Side-chain swaps in a minibinder against a DksA/TraR zinc finger protein

A lone aspartate sits among the leucines, alanines and polar residues of a helical site on the target, a DksA/TraR C4-type zinc finger domain-containing protein from Aquabacterium sp. All structures and binding effects described here were computed, and none were measured.

Target sequence: MTQLKQPAVAPPMVRGVKKPDGRRPMSIRNDTTQAGMQAARQALLNQRADLALEILSLRERLSQAAQGMPEATSGGSASAALGAEEDDCVSRLQHAQAELEAVLAALQRQDDGCWGECTLCGEAIAAARLQAMPSAALCLACQQDIERRGQRPA

Starting binder, 81 residues: SLAGINLDALQKVYSDPERGIDYYLGAERISDKTARAHLFEEKDGKLTLTDKTYEFSIEFLKEIMRNPEAVIYSIIKDELQ

Backbone model:
């Protein structure tokens, strides 16, 4: 995903102000398409704020754990219990950060007019999938292909 | 009035302008050093407690409550990098 964040971002060239989604016909702007997009955007914005608060909380808990012992005592041997809690916070933080990145990318795709298109194959993502997961970047088939390739060597 | 939350000290943390909802945090002290922040929704002047909570140190929560939108926005900006 790094190619989307660097100075070579697509320049803001004029490319069809009336239809930023280059794949869709002009007649797609009926109530069904707009209502689904509006509902998804609200869900994404709520997720964005919630994930930001969760990341803040997890970062704070990790910062406190990384400073080590409470100031009142140093005689404990809580190494295994502390390590397990830190590992849990790191795992949750990584997951929340990945989710927030997916949410931010989906919001960017809405701004760019390509939300709802599979980023691997270009086909439309099913409306039910977008309703359940507004941040989805892949159609179900492409998602399953990636999961199969990650699970088995052949 | 819930679980010792000071409702007069709620602080707005973000909003959903498309739904017309503002979100607030209210703090509940759980120890000498930690607090639990409870998320509230306000819509049409009606405040409703959600079941979302976050745990912070009291010192960090004071910074969030002083300027919560700026702190949340900085996380969002960091993740956009």
């Amino acid at each position: 995903m790094t190619q989307l964040k660097q100075p070579a971002v697509a320049p803001p060239m004029v490319r069809g102000v009336k239809k930023p989604d280059g794949r869709r016909p002009m007649s797609i702007r009926n109530d069904t398409t707009q209502a689904g997009m509006q509902a998804a955007r609200q869900a994404l914005l709520n997720q964005r704020a919630d994930l930001a608060l969760e990341i803040l909380s997890l970062r704070e808990r990790l910062s406190q754990a990384a400073q080590g012992m409470p100031e009142a005592t140093s005689g404990g041997s809580a190494s295994a219990a502390l390590g397990a809690e830190e590992d849990d916070c790191v795992s949750r933080l990584q997951h929340a950060q990945a989710e927030l990145e997916a949410v931010l990318a989906a919001l960017q795709r809405q701004d760019d007019g390509c939300w709802g298109e599979c980023t691997l194959c270009g086909e439309a993502i099913a409306a039910a999938r977008l309703q359940a997961m507004p941040s989805a970047a892949l159609c179900l088939a492409c998602q399953q292909d990636i999961e199969r390739r990650g699970q088995r060597p052949a | 009035s819930l679980a010792g939350i000071n409702l007069d000290a709620l602080q707005k943390v973000y909003s959903d302008p498309e739904r017309g909802i503002d979100y607030y945090l209210g703090a509940e002290r759980i120890s000498d050093k930690t607090a639990r922040a409870h998320l509230f929704e306000e819509k049409d002047g009606k405040l409703t407690l959600t079941d979302k909570t976050y745990e912070f140190s009291i010192e960090f929560l004071k910074e969030i409550m002083r300027n919560p939108e700026a702190v949340i926005y900085s996380i969002i900006k960091d993740e956009l990098q």

The starting binder had no reliable modelled pose. Each step changed the parent sequence, meaning the best binder so far, and was compared with it. Swapped residues always belong to the binder.

The first step, tyrosine in place of Arg19, greatly improved predicted affinity. A pose emerged in which this loop residue lay against the target's Gln38 and Arg41. An aromatic ring can rest on such long side chains, whereas the old arginine may have been repelled by Arg41. The swap was kept.

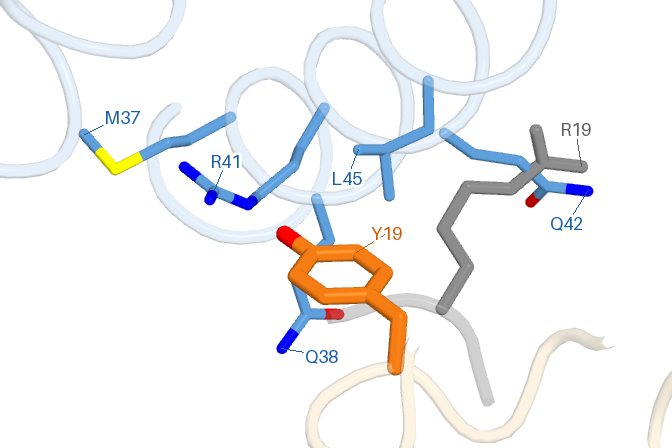
Tyrosine (orange) in place of Arg19 (gray, old binder laid onto the new pose), near target Gln38 and Arg41 (blue). Only one of the repeated predictions is pictured each time, with dashes for its possible hydrogen bonds; some don't hold up in repeat predictions, and the text doesn't count them.

Glutamate in place of Ile75, with leucine in place of Glu79, left the binder a stronger one in the prediction. Position 75, in the second helix, gave up packing on target Ala52 and Ile55 but formed a salt bridge with Arg59. Position 79 lost a hydrogen bond to target Gln97 while still touching it and Leu100, a greasy neighbour that plausibly suits leucine. Both swaps were carried forward, their separate contributions unknown.

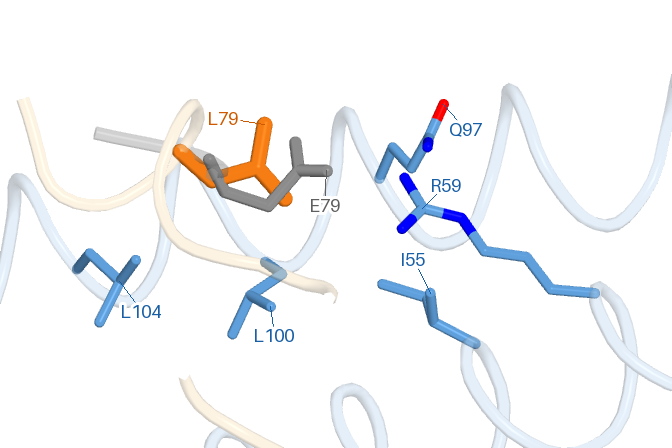
Leucine in place of Glu79, near target Gln97, Leu100 and Leu104.

With asparagine in place of Tyr19 and tyrosine in place of Ile76, the binder was predicted to rank below the parent sequence. Tyr19 had covered target Gln38, Arg41, Gln42 and Leu45, while the shorter asparagine made no lasting contact. Tyr76 hydrogen-bonded to target Arg48, but the pose moved and the binder's Asp16 lost its salt bridge to target Arg41.

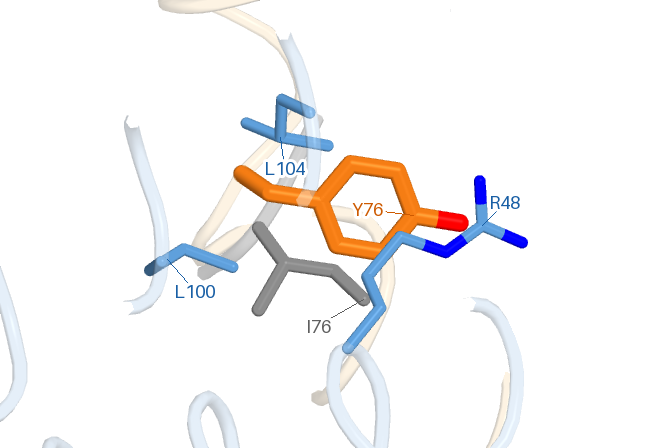
Tyrosine in place of Ile76, old binder laid onto the new pose, near target Arg48, Leu100 and Leu104.

Following the swap to tryptophan in place of Glu75, the binder was expected to bind far less tightly. Glutamate had touched target Leu56 and paired with Arg59, whereas the variant had no dependable pose. The large indole was probably too bulky for this spot.

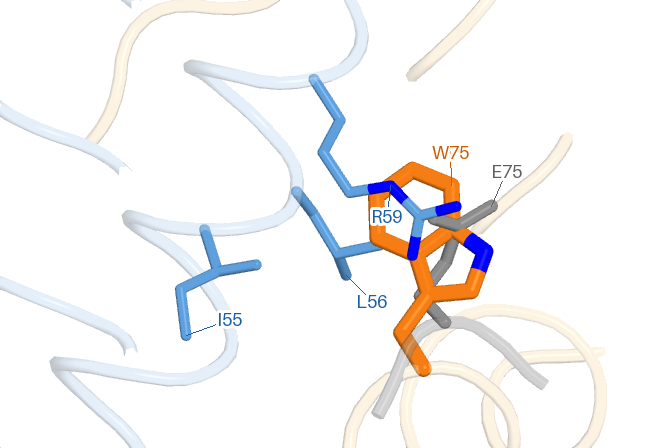
Tryptophan in place of Glu75, with target Ile55, Leu56 and Arg59.

Given leucine in place of Tyr19 and lysine in place of Tyr54, the modelled hold on the target loosened sharply. Tyr54, on the fifth strand, had hydrogen-bonded to the target's aspartate, Asp50, and packed against Leu53 and Glu54. With both rings gone no credible pose remained, and either swap could have been responsible.

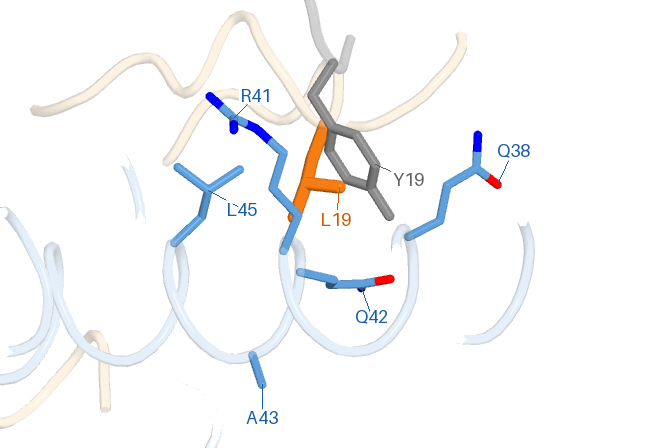
Leucine in place of Tyr19, laid onto the earlier pose, near target Gln38, Arg41, Gln42 and Leu45.

With asparagine in place of Leu39 and arginine in place of Phe60, the binder was predicted to underperform the parent sequence badly. Leu39 had only grazed target Ala49 and Leu53, and asparagine added a hydrogen bond to Asp50. Arg60 touched target Leu56 and Glu60 as phenylalanine had. These contacts do not explain the drop, though both swaps put polar groups near hydrophobic surface.

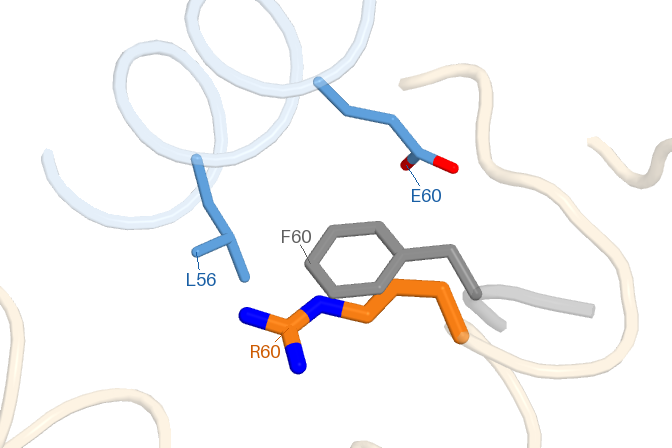
Arginine in place of Phe60, beside target Leu56 and Glu60.

Serine in place of Ala3, with glutamate in place of Tyr73, improved predicted affinity. Position 3 made no stable contact before or after. Tyr73 had made none either, but glutamate formed a salt bridge with target Arg48, and the binder's Ile72 settled against target Ala52 and Leu53. The charge pair is a plausible cause, though it was not tested alone. Both swaps entered the parent sequence.

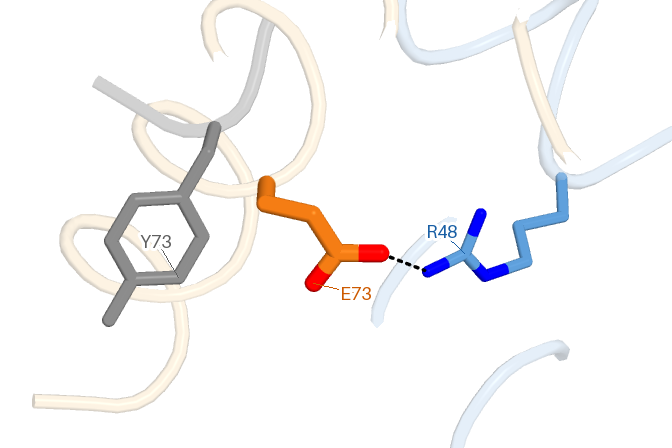
Glutamate in place of Tyr73, beside target Arg48.

Leucine in place of Val13 and tryptophan in place of Phe56 left a much weaker binder in the model. Position 13 only brushed the target either way. Phe56 had rested on target Leu56 and Ser57, while tryptophan packed on Leu53 and hydrogen-bonded to Ser57. Backbone hydrogen bonds from the binder's Glu55 and Ser57 disappeared, suggesting that added bulk displaced the strand.

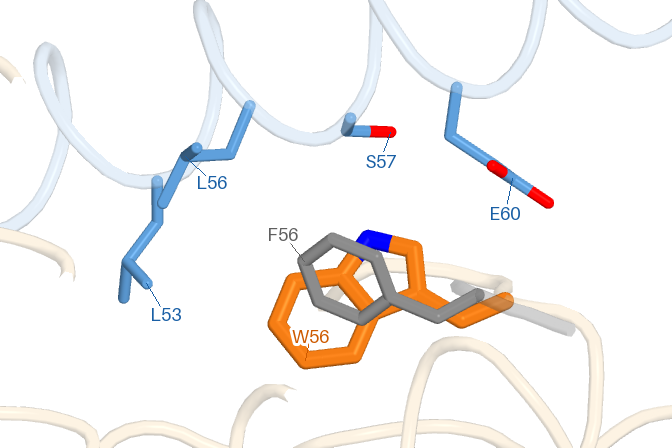
Tryptophan in place of Phe56, among target Leu53, Leu56, Ser57 and Glu60.

With glutamate in place of Lys43 and proline in place of Ile64, the binder was computed to rank far below the parent sequence. Lys43 had hydrogen-bonded to target Gln42, and Ile64 had no regular contact. No trustworthy pose survived. Proline may have disrupted the binder's first helix, though the charge reversal could also have mattered.

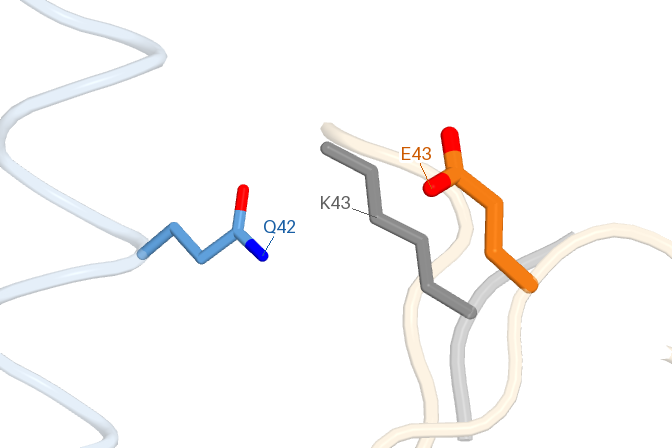
Glutamate in place of Lys43, laid onto the earlier pose, beside target Gln42.

Once methionine stood in place of Tyr14, the binder was expected to bind much less tightly. The tyrosine, on the first strand, had lain against target Leu45 and Arg48. Methionine held no contact, the pose shifted, and the binder's Tyr19 slipped off target Gln38. This single swap suggests that a broad, rigid ring helps seat the sheet.

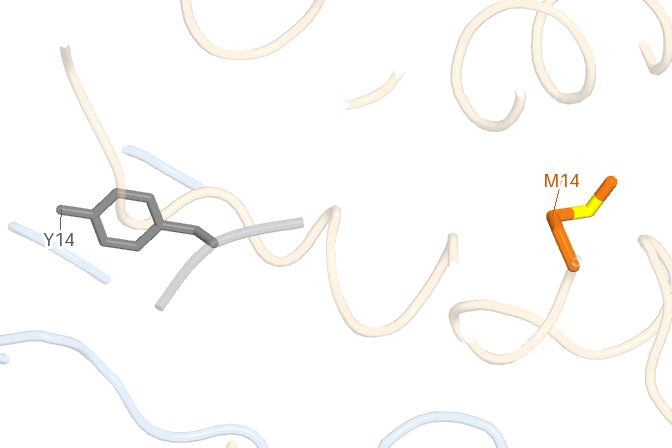
Methionine in place of Tyr14, with the old binder laid onto the new pose and no target residue close enough to draw.

Given tyrosine in place of both Phe60 and Ile76, the predicted hold loosened. Position 60 still touched target Glu60. Tyr76 kept isoleucine's contacts with target Arg48 and Leu104, adding Leu100 and a hydrogen bond to Arg48. Yet the pose moved, as it had with Tyr76 before, and the binder's Tyr19 left target Arg41. Local gains may have cost contacts farther away.

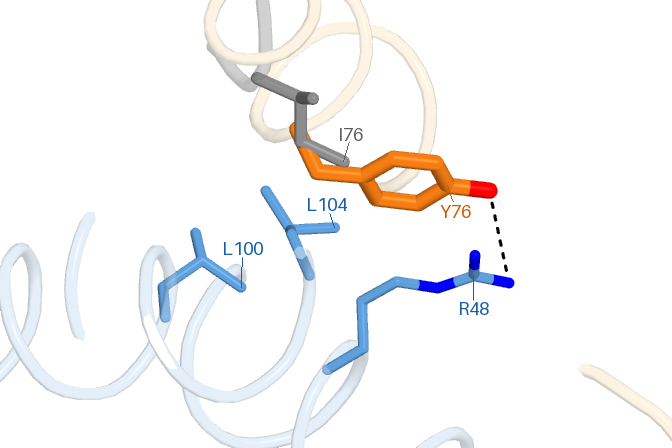
Tyrosine in place of Ile76, near target Arg48, Leu100 and Leu104.

With histidine in place of Leu49 and leucine in place of Glu75, the binder was predicted to outbind the parent sequence. Position 49 had no settled contact in either form. Leu75 gave up the salt bridge to target Arg59 but packed on both Ile55 and Leu56, where glutamate had lately reached only Ile55. Covering that hydrophobic pair probably outweighed the lost charge interaction, although histidine may have contributed. Both swaps were kept.

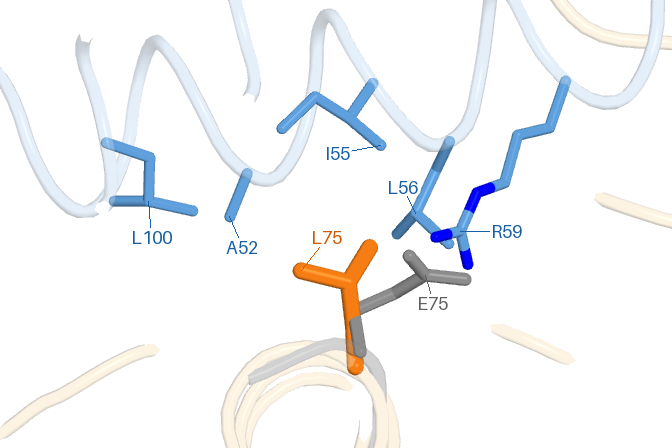
Leucine in place of Glu75, near target Ile55, Leu56 and Arg59.

Isoleucine in place of Tyr54 greatly weakened predicted affinity. It still touched target Leu53 and Glu54, but lost both the packing and the hydrogen bond at Asp50. Hydrophobic bulk alone apparently could not replace a ring that carried a hydroxyl out to the aspartate.

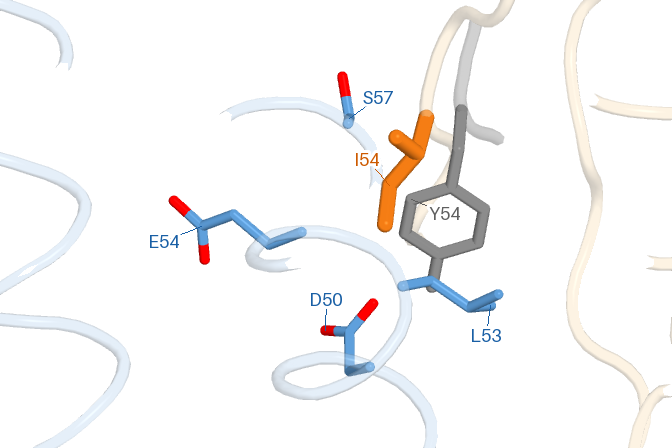
Isoleucine in place of Tyr54, near target Asp50, Leu53 and Glu54.

Lysine in place of Glu41, with glutamate in place of Leu79, left a weaker binder in the prediction. Glu41 had hydrogen-bonded to target Gln42, which lysine scarcely reached. Glu79 gained a salt bridge with target Arg59 and kept Leu100, but lost leucine's contacts with Gln97 and Glu101. The new charge pair evidently did not cover the combined losses.

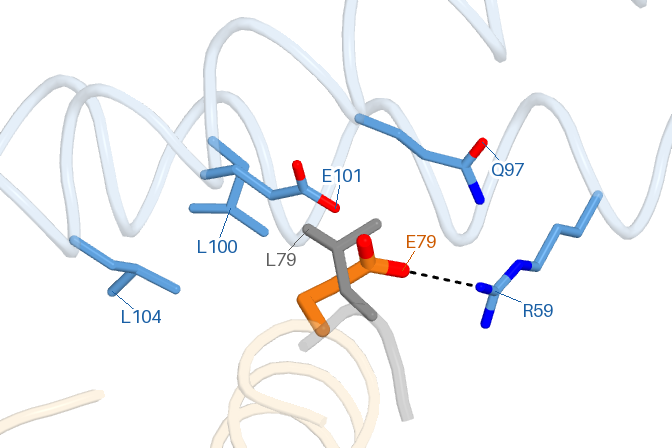
Glutamate in place of Leu79, near target Arg59, Gln97, Leu100 and Glu101.

With isoleucine in place of Leu75 and lysine in place of Leu79, the binder was computed to rank below the parent sequence. Both positions kept their partners, and Ile75 added target Ala52, while the binder's distant Lys43 lost its hydrogen bond to target Gln42. The local contacts offer little explanation, though a charge beside target Leu100 may have been costly.

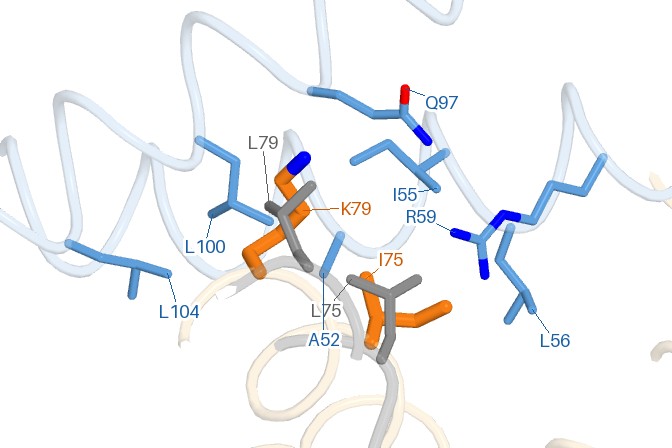
Isoleucine in place of Leu75 and lysine in place of Leu79, near target Ile55, Leu56, Gln97 and Leu100.

Following the swaps to alanine in place of Tyr14 and aspartate in place of Tyr54, the binder was expected to bind far less tightly. No reliable pose was found. Alanine was presumably too small to span target Leu45 and Arg48, and aspartate would have faced the like charges of target Asp50 and Glu54.

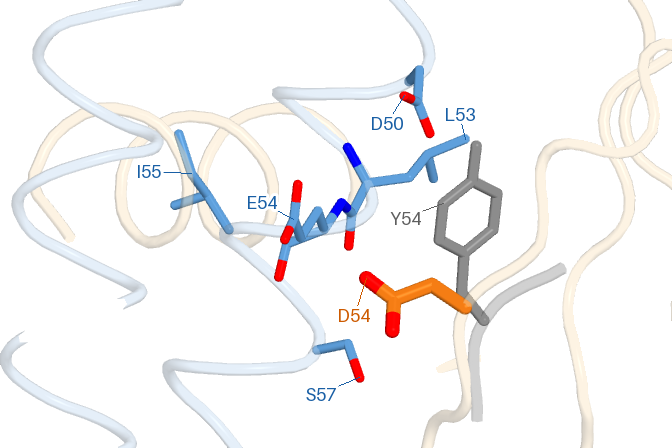
Aspartate in place of Tyr54, laid onto the earlier pose, near target Asp50, Leu53 and Glu54.

Given arginine in place of Tyr19 and tyrosine in place of Leu79, the modelled hold loosened. Tyr79 added target Leu104 and a hydrogen bond to Gln97. Arg19, however, left target Gln38 and Arg41 and only skimmed Gln42. The pose shifted and the binder's Asp16 lost its salt bridge, consistent with the ring at 19 steadying that end.

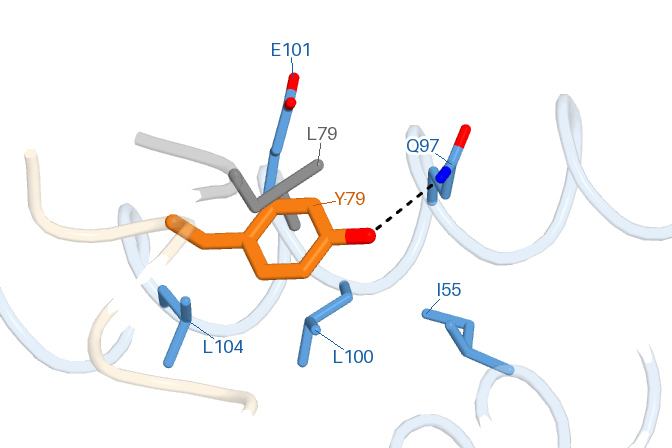
Tyrosine in place of Leu79, near target Gln97, Leu100, Glu101 and Leu104.

With phenylalanine in place of Tyr54 and glutamate in place of Phe60, the binder was predicted to fall far short of the parent sequence, and it had no dependable pose. Phenylalanine lacked the hydroxyl that had bonded to target Asp50, while glutamate put a negative charge where a ring had met target Leu56 and Glu60. Either could explain the loss.

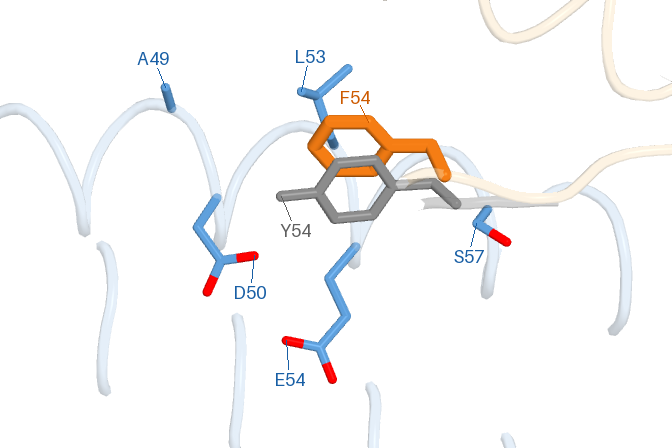
Phenylalanine in place of Tyr54, laid onto the earlier pose, near target Asp50, Leu53 and Glu54.

The best design carried Ser3, Tyr19, His49, Glu73, Leu75 and Leu79. It had a confidently modelled interface and was predicted to bind far better than the start.

Final binder: SLSGINLDALQKVYSDPEYGIDYYLGAERISDKTARAHLFEEKDGKLTHTDKTYEFSIEFLKEIMRNPEAVIESLIKDLLQ

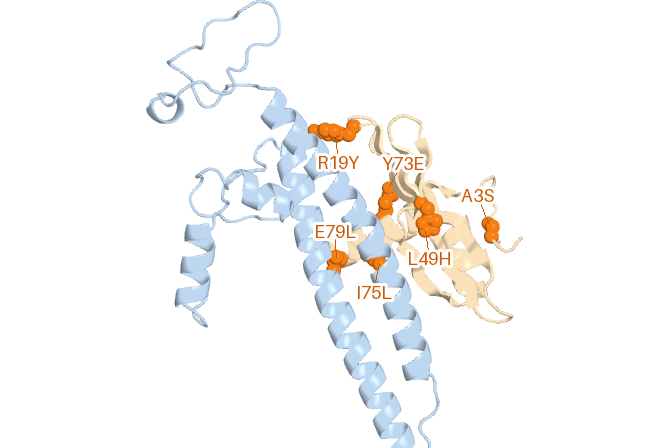
The final complex, with the target pale blue, the binder pale orange and side chains that differ from the start as orange spheres.

Against this target, the predictions favor tyrosine at three binder positions: 19 against target Gln38 and Arg41, 14 against Leu45 and Arg48, and 54 hydrogen-bonded to Asp50. Each was supported by a single-swap comparison. On weaker evidence from paired swaps, they favor phenylalanine at binder positions 56 and 60 around target Leu56, and medium aliphatic side chains along the second helix: Leu75 on target Ile55 and Leu56, Ile76 on Arg48 and Leu104, and Leu79 on Leu100.

Polar partners complete the modelled interface, with binder Asp16 meeting target Arg41, and binder Glu41 and Lys43 meeting target Gln42. Glu73 came with a gain, although its salt bridge was not among the final contacts. The predictions argue against removing the three tyrosine rings, placing tryptophan at 75, and, less certainly, enlarging 56 or 76, charging 60 or 79, or putting proline in the first helix. An extra hydrogen bond or salt bridge was seldom enough when packing was lost elsewhere.